A tryptophan sits near the middle of the target site, on a helical surface that mixes leucines with many acidic side chains and is edged by a short strand. The target is a toxin from Gammaproteobacteria, possibly a single domain of it, and the binder is a 63-residue helical miniprotein. All structures and binding effects described here are computed, and none has been checked by experiment.

Target sequence: MNYRLTAPAKEDLLSIWEYTTDRWNEQQADQYIDTLDTRFVWLTNTSSQWNPRPEIGDGIYTFPEQSHVIVFWELQSDIEILRVLHRRMDLQRHF

Starting binder: QISRRALLRMLLNIAEAAVRNGDSAETPVEWFLRYVREQGDPEFDPSYARLFLWLYRIFRRSA

Computed backbone of the complex, before any changes:
């Protein structure tokens, strides 16, 4: 099982990198992106830890990572990262 | 004048194309960094190279 990023998820990651760089520095932004990548890989191996979120949509799962929530689903034996949203965002409104 | 957001989107597109074309990461990242320097971006940072390599790795894994 591998992971893939949708176009919106890619934009979310660029926004996270830019925000983190501006708020702290590029080293911390790079580290946070590496942390997210590690978490994405971990999710492909640990489906027992996926949190179902049917109120967002059938087959939608989430997993928290620090200040963000990873929103994803399973597609053709891979996971597809749909969004990476800040924890304080209303997931239903941003979906 | 190119904004940072435009450079980041360009970086994403270059990484995606490199994977699609079967290119190694070395040549596209050197091309991107040269382009950014030629644009005179005062916010240019070697961290763009690291972000490019991260995007390239991710897209290659999912390709």
């Amino acid at each position: 099982m591998n992971y893939r990023l949708t176009a919106p998820a890619k934009e979310d990651l660029l926004s996270i990198w830019e925000y983190t760089t501006d708020r702290w520095n590029e080293q911390q932004a790079d580290q946070y992106i590496d942390t997210l990548d590690t978490r994405f890989v971990w999710l492909t191996n640990t489906s027992s830890q996926w949190n179902p979120r049917p109120e967002i949509g059938d087959g939608i799962y989430t997993f928290p990572e620090q200040s963000h929530v990873i929103v994803f689903w399973e597609l053709q034996s891979d996971i597809e990262i749909l969004r990476v949203l800040h924890r304080r965002m209303d997931l239903q409104r941003h979906f | 004048q190119i904004s940072r957001r435009a450079l980041l989107r360009m970086l994403l597109n270059i990484a995606e194309a490199a994977v699609r074309n079967g290119d190694s990461a070395e040549t596209p990242v050197e091309w991107f960094l040269r382009y950014v320097r030629e644009q005179g971006d005062p916010e240019f940072d070697p961290s763009y190279a690291r972000l490019f390599l991260w995007l390239y790795r991710i897209f290659r894994r999912s390709a």

The binder meets the target through its first and third helices. On helix 1, R4, R5 and R9 pair with target carboxylates, E16 pairs with the target's K10, and L8 and L12 lie against its L14. Helix 3 runs from the target's W17 and E26, past D30, D34 and D37, to the strand holding Y3. Every swap is made in the binder, and each trial is compared with the template, the best design up to that point.

Trial 1 makes F44→Y and W54→R in helix 3. F44 has no lasting contact with the target, while W54 rests on the target's L13, I33 and D37. The pair is predicted to improve binding greatly and becomes the template. R54 lies along the target's D30, I33 and D34, forms salt bridges with both aspartates and hydrogen-bonds to the D30 backbone. Y44 stays out of contact, and the binder's Y48 leaves the target's W17. Arginine plausibly suits this acidic stretch better than tryptophan, although neither swap is tested alone.

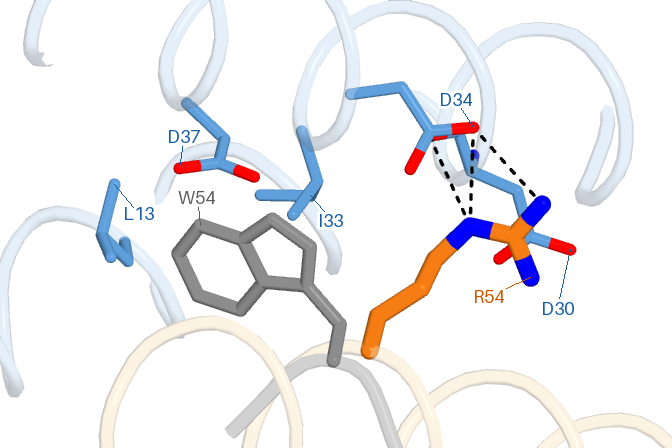
W54→R beside target L13, D30, I33, D34 and D37, with the old side chain in gray, the new one in orange and target residues in blue. These views use one predicted model apiece and draw its polar contacts as dashes; the discussion ignores those that don't recur across predictions.

Trial 2 combines R4→H, L55→M and R61→Y. R4 pairs with the target's E18 and D22, L55 grazes its L14, and R61 lies on its Y3 and V41 while pairing with D37. The set is computed to be strongly unfavorable and is dropped. The variant has no reliable placement on the target, so its contacts are unknown. Losing positive charge at both ends of the interface is a likely cause.

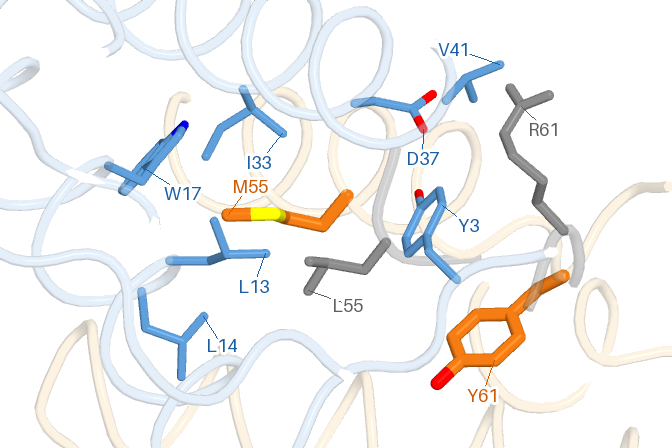
R61→Y and L55→M, overlaid on the template's pose near target Y3, L13, L14, W17, D37 and V41.

Trial 3 introduces L8→Y and E16→Y in helix 1. L8 nestles among the target's L14, W17 and E18, and E16 forms a salt bridge with its K10. These swaps are predicted to destabilize the complex severely, and the template stands. No dependable binding geometry emerges. Tyrosine may be too bulky for the space at position 8, and at 16 it cannot supply a negative charge.

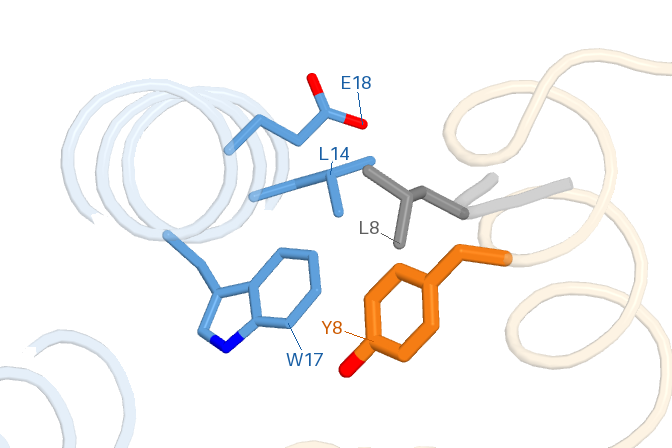
L8→Y with target L14, W17 and E18.

Trial 4 pairs E16→K with R54→A. E16 is the partner of the target's K10, and R54 spans its D30, I33 and D34. Binding is predicted to be greatly impaired, so neither swap is kept. The model cannot position this variant with any certainty. Lysine would face a like charge and alanine is too short to reach the aspartates, so either could be responsible.

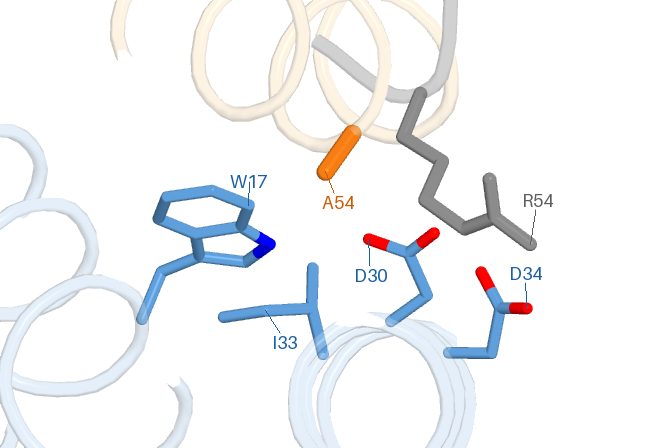
R54→A with target W17, D30, I33 and D34.

Trial 5 makes F59→L and S62→A near the binder's C-terminus. F59 touches the target's L5 and K10, and S62 touches the target's R4. The pair is computed to be favorable and enters the template. L59 touches only K10, A62 lies against the target's Y3, and the binder's E16 keeps its salt bridge to K10 without packing against it. The contacts offer little explanation, though alanine's preference for helices and a better fit beside the strand may contribute.

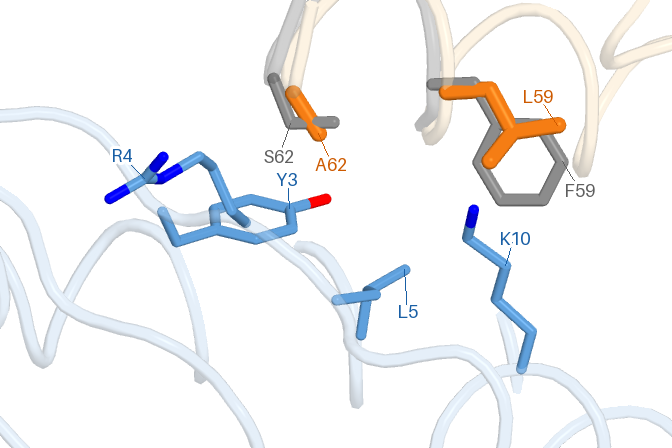
S62→A and F59→L with target Y3, R4, L5 and K10.

Trial 6 tests S47→A with L55→M. S47 sits against the target's W17 and E26 and hydrogen-bonds to the latter, while L55 only brushes its L14. Together they are predicted to stabilize the complex, and both are carried forward. A47 keeps both neighbors without the hydrogen bond, and M55 reaches the target's L13 and L14. The longer, flexible methionine probably fills this nonpolar patch better, and alanine may suit the indole beside it. The presence of M55 here also points to the arginine swaps as the trouble in trial 2.

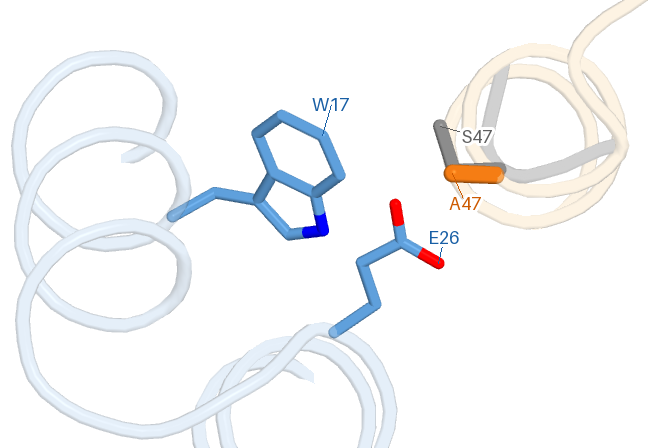
S47→A with target W17 and E26.

Trial 7 makes R4→T and I14→N in helix 1. R4 engages the target's E18 and D22, whereas the binder's I14 has no persistent target contact. A large predicted impairment of binding leaves the template unchanged. The variant's position on the target is unresolved. Threonine cannot replace arginine's charge or reach, and asparagine may weaken the binder's own helix.

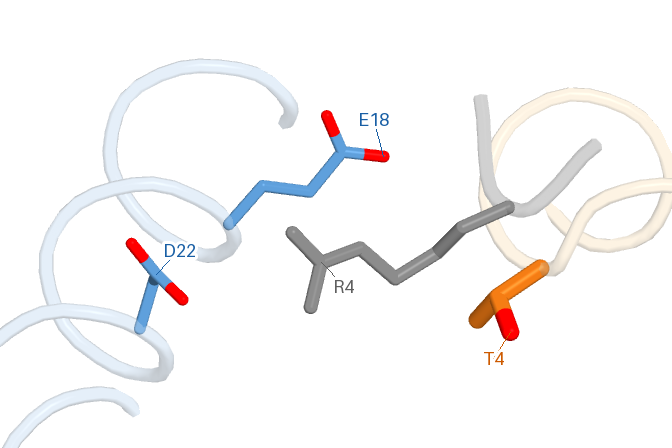
R4→T with target E18 and D22.

Trial 8 combines L8→R and R50→D. L8 contacts the target's L14, W17 and E18, and R50 pairs with its E26 and D30. The combination is computed to be highly unfavorable and is discarded. No credible arrangement of the complex is found. Aspartate would likely be repelled by the former partners of R50, and arginine at 8 would bring a charge into a largely nonpolar contact.

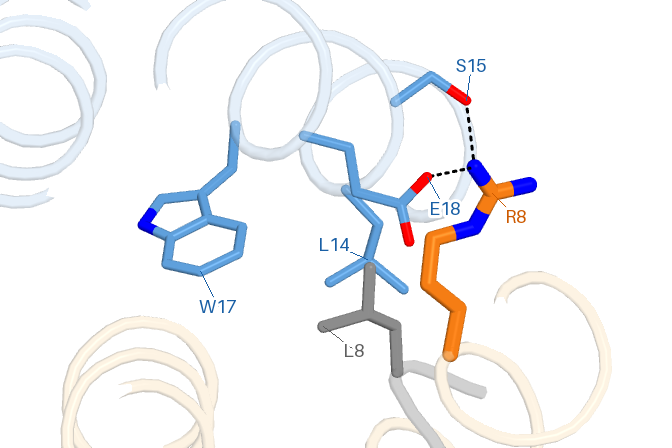
L8→R with target L14, S15, W17 and E18.

Trial 9 tests L51→I and R57→E in helix 3. L51 rests on the target's W17, and R57 forms a salt bridge with its D34. The swaps are predicted to impair binding and are not adopted. I51 still touches W17, but E57 makes no stable contact. On helix 1, R5 loses its hold on the target's E11 and its hydrogen bond to S15. The charge reversal is the likelier cause, although branched isoleucine could also shift how the helices sit.

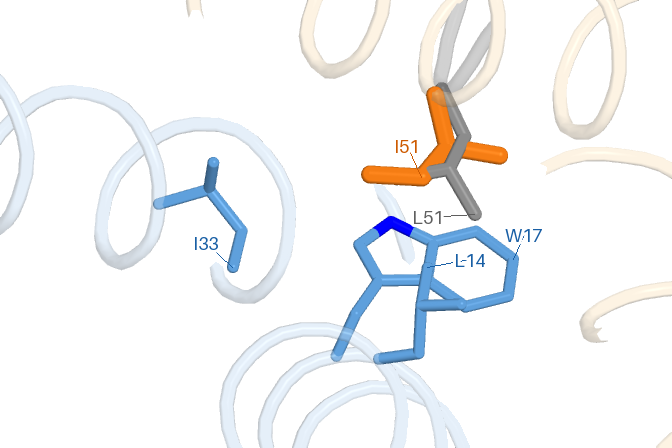
L51→I with target L14, W17 and I33.

Trial 10 makes R50→E and R61→A. R50 pairs with the target's E26 and D30. R61 contacts its Y3 and V41, pairs with D37 and makes a backbone hydrogen bond to N2. The complex is predicted to be greatly destabilized, and the template is retained. E50 is out of contact, A61 keeps only Y3, and the binder's A62 slips off that tyrosine. Helix 3 thus loses salt bridges at both ends, which probably accounts for the result.

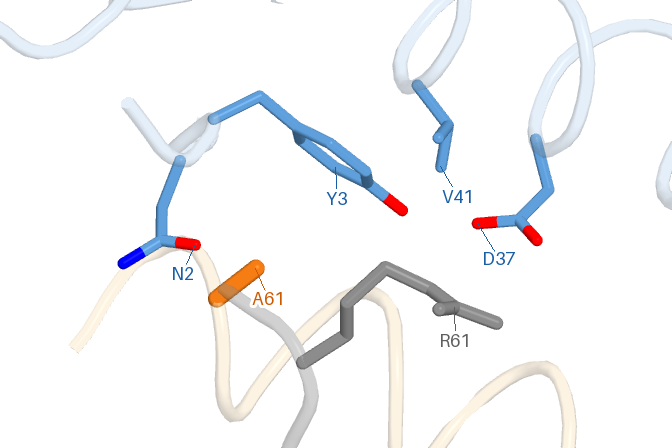
R61→A with target N2, Y3, D37 and V41.

Trial 11 introduces R5→K and L51→M. R5 pairs with the target's E11 and E18, lies against L14 and S15, and hydrogen-bonds to S15 and the E11 backbone. L51 contacts the target's W17. The pair is computed to be very unfavorable and is set aside. K5 merely skims E18, and the binder's R4 loses its salt bridge to that residue, while M51 keeps W17 and adds I33. Charge alone appears insufficient at position 5, where arginine's guanidinium group can donate hydrogen bonds in several directions.

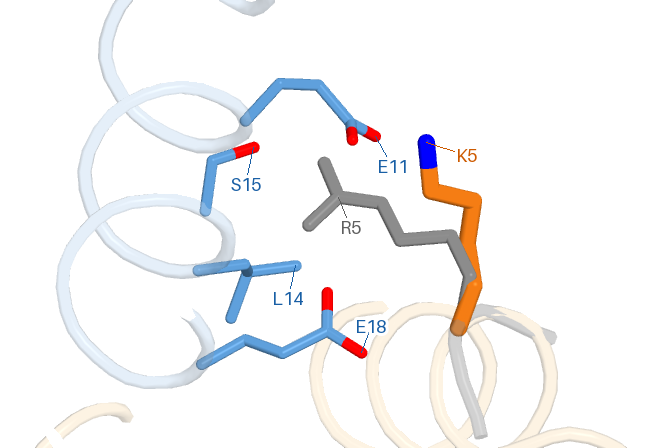
R5→K with target E11, L14, S15 and E18.

Trial 12 combines R54→A and I58→V. R54 engages the target's D30, I33 and D34, and I58 sits against its Y3, L13 and D37. These swaps are predicted to impair binding severely, so the template stays. The modeled placement is too uncertain to give contacts. Valine is only a little smaller than isoleucine, and A54 recurs from trial 4, so the missing arginine is the stronger suspect.

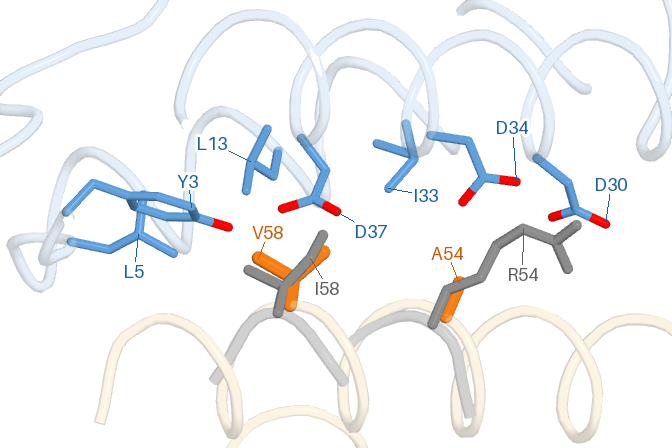
I58→V and R54→A with target Y3, L5, L13, D30, I33, D34 and D37.

Trial 13 makes R9→M and E16→L. R9 lies against and pairs with the target's E11, and E16 pairs with the neighboring K10. A large destabilization of the complex is predicted, and both swaps are dropped. The variant settles into no trustworthy position. Nonpolar side chains cannot reproduce these complementary charges, which may help hold helix 1 in register.

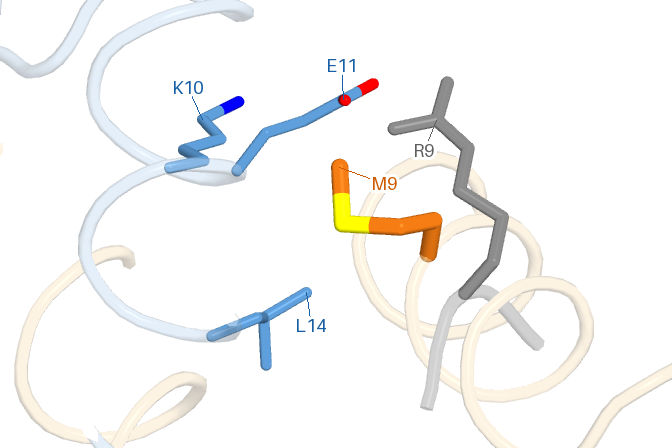
R9→M with target K10, E11 and L14.

Trial 14 tests L59→K, R61→Q and A62→R. L59 touches the target's K10, R61 reaches its N2, Y3, D37 and V41, and A62 touches Y3. The set is computed to be strongly unfavorable and is not kept. Where the variant would sit is unclear. K59 would lie near a target lysine, Q61 cannot form a salt bridge with D37, and R62 may crowd the strand.

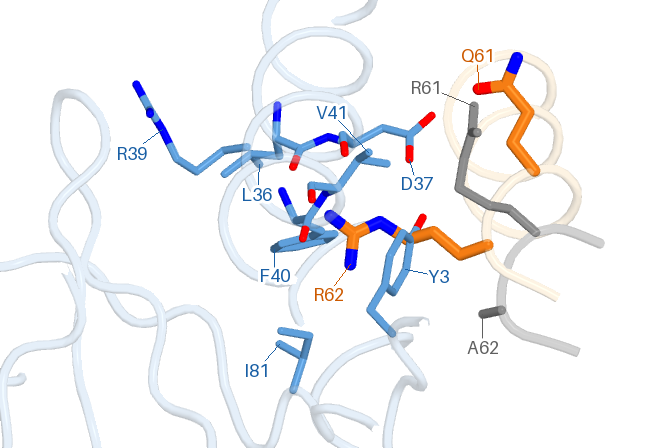
A62→R and R61→Q, overlaid on the template's pose near target Y3, L36, D37, R39, F40 and V41.

Trial 15 combines R9→E, A47→S and L51→F. R9 pairs with the target's E11, A47 contacts its W17 and E26, and L51 also contacts W17. Predicted binding is greatly impaired, and the template holds. No well-defined complex results. Serine at 47 was tolerated in earlier templates, so repulsion from E11 or the larger ring at 51 seems more likely to be responsible.

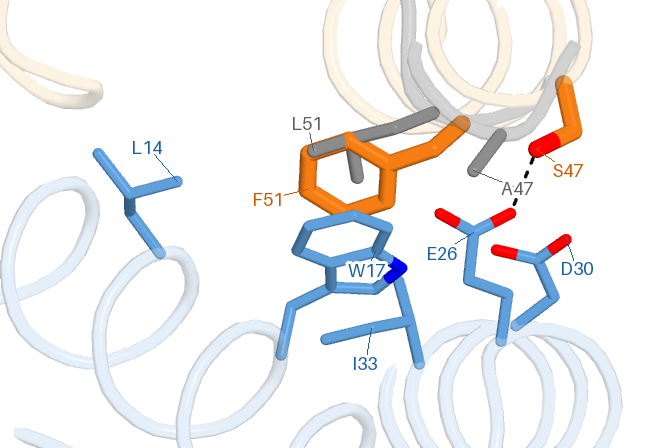
L51→F and A47→S with target L14, W17, E26, D30 and I33.

Trial 16 makes R9→E and E16→R, exchanging the charges that face the target's E11 and K10. The exchange is predicted to destabilize the complex severely and is discarded. The model gives no reliable orientation for this binder. Its net charge is unchanged, but each new side chain would meet a like charge, suggesting that the placement of charge matters here.

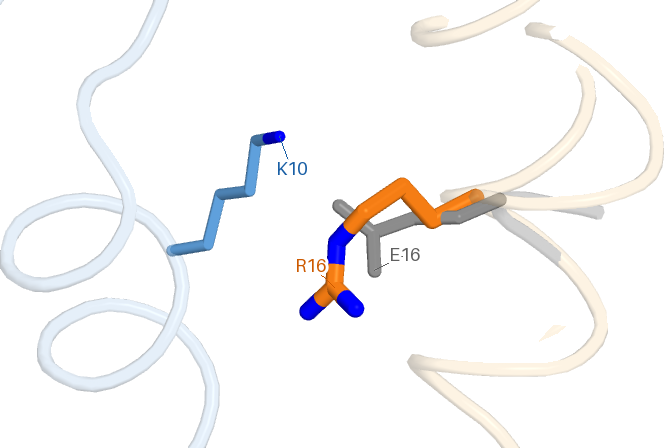
E16→R, overlaid on the template's pose near target K10.

Trial 17 introduces I2→L, D23→E and D45→A. I2 and D23 lie in loops without regular target contact, while D45, on helix 3, sits close to the like charge of the target's E26. The set is predicted to improve binding and becomes the template. None of the new side chains touches the target consistently, but the binder's Y44 now rests against E26. Relief of repulsion is the most plausible reason, though the loop swaps may contribute.

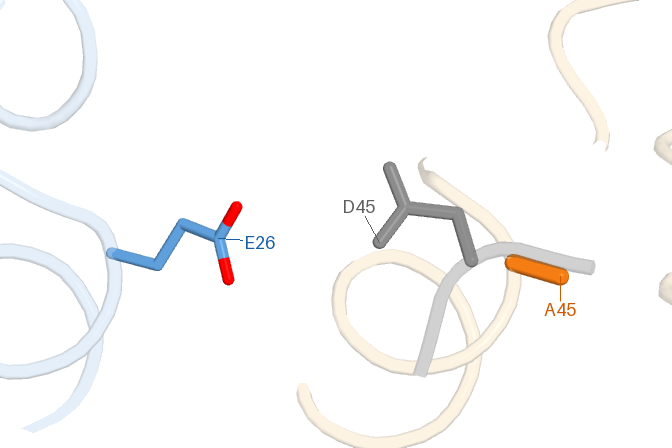
D45→A with target E26.

Trial 18 combines R9→E, L51→F and R54→K. R9 pairs with the target's E11, L51 touches its W17, and R54 bridges its D30 and D34. The combination is computed to be highly unfavorable and is not adopted. E9 touches the target's L14 but sits near the like charge of E11, and F51 contacts both L14 and W17. K54 keeps its packing and the D34 salt bridge, yet loses the salt bridge and backbone hydrogen bond to D30. Elsewhere, the binder's R5 and L8 gain contact with L14 as M55 loses it, R5 gives up its hydrogen bond to the E11 backbone, and R61 leaves the target's Y3. The lost polar contacts probably outweigh the added packing.

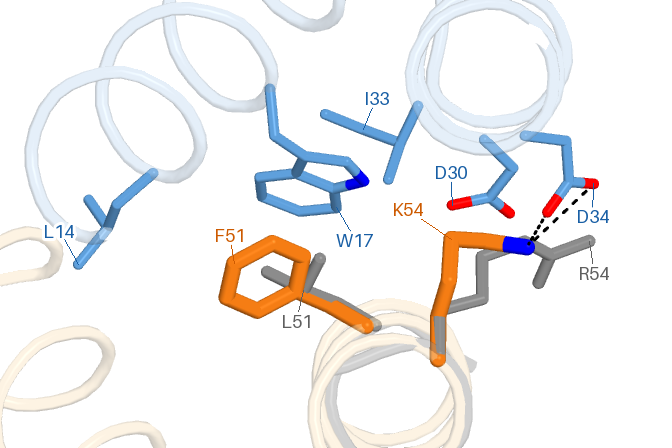
R54→K and L51→F with target L14, W17, D30, I33 and D34.

The best design overall is that of trial 17, which carries I2→L, D23→E, F44→Y, D45→A, S47→A, W54→R, L55→M, F59→L and S62→A. Its interface is modeled with confidence, and its predicted binding is greatly improved over the start.

Final binder: QLSRRALLRMLLNIAEAAVRNGESAETPVEWFLRYVREQGDPEYAPAYARLFLRMYRILRRAA

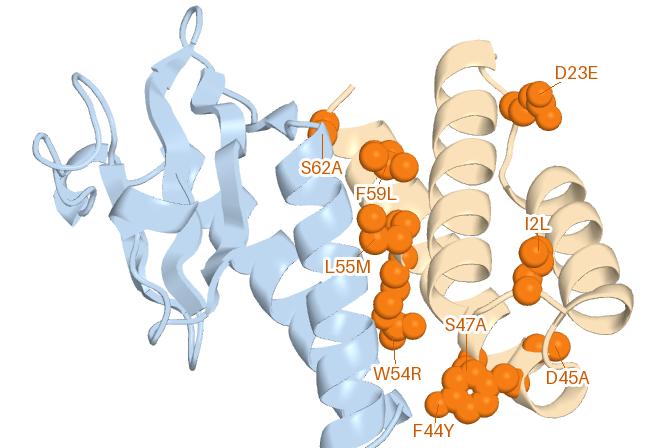
The final complex, with the target in pale blue, the binder in pale orange and side chains that differ from the start as orange spheres.

For this target, the predictions favor a nonpolar center bordered by well-placed arginines, although grouped swaps leave each position's share uncertain. On helix 1, binder R4 serves the target's E18 and D22, R5 its E11, S15 and E18, and R9 its E11, while an acidic residue at 16 answers K10. On helix 3, binder R50, R54, R57 and R61 follow the target's acidic track from E26 through D30 and D34 to D37. In the center, the favored side chains are leucine at 8 and 51 and alanine at 47 against the target's W17, with Y44 alongside, and leucine at 12 and methionine at 55 against its L14. Toward the end of helix 3, modest nonpolar residues at 58, 59 and 62 meet the target's Y3 and K10.

The predictions disfavor acidic side chains facing the target's carboxylates, as at binder positions 9, 45, 50 and 57, and the loss or reversal of the negative charge at 16. Variants that replace an interface arginine all fare poorly, even with lysine at 5 or 54, as do those with aromatic rings at 8 or 51 or a charge at 8.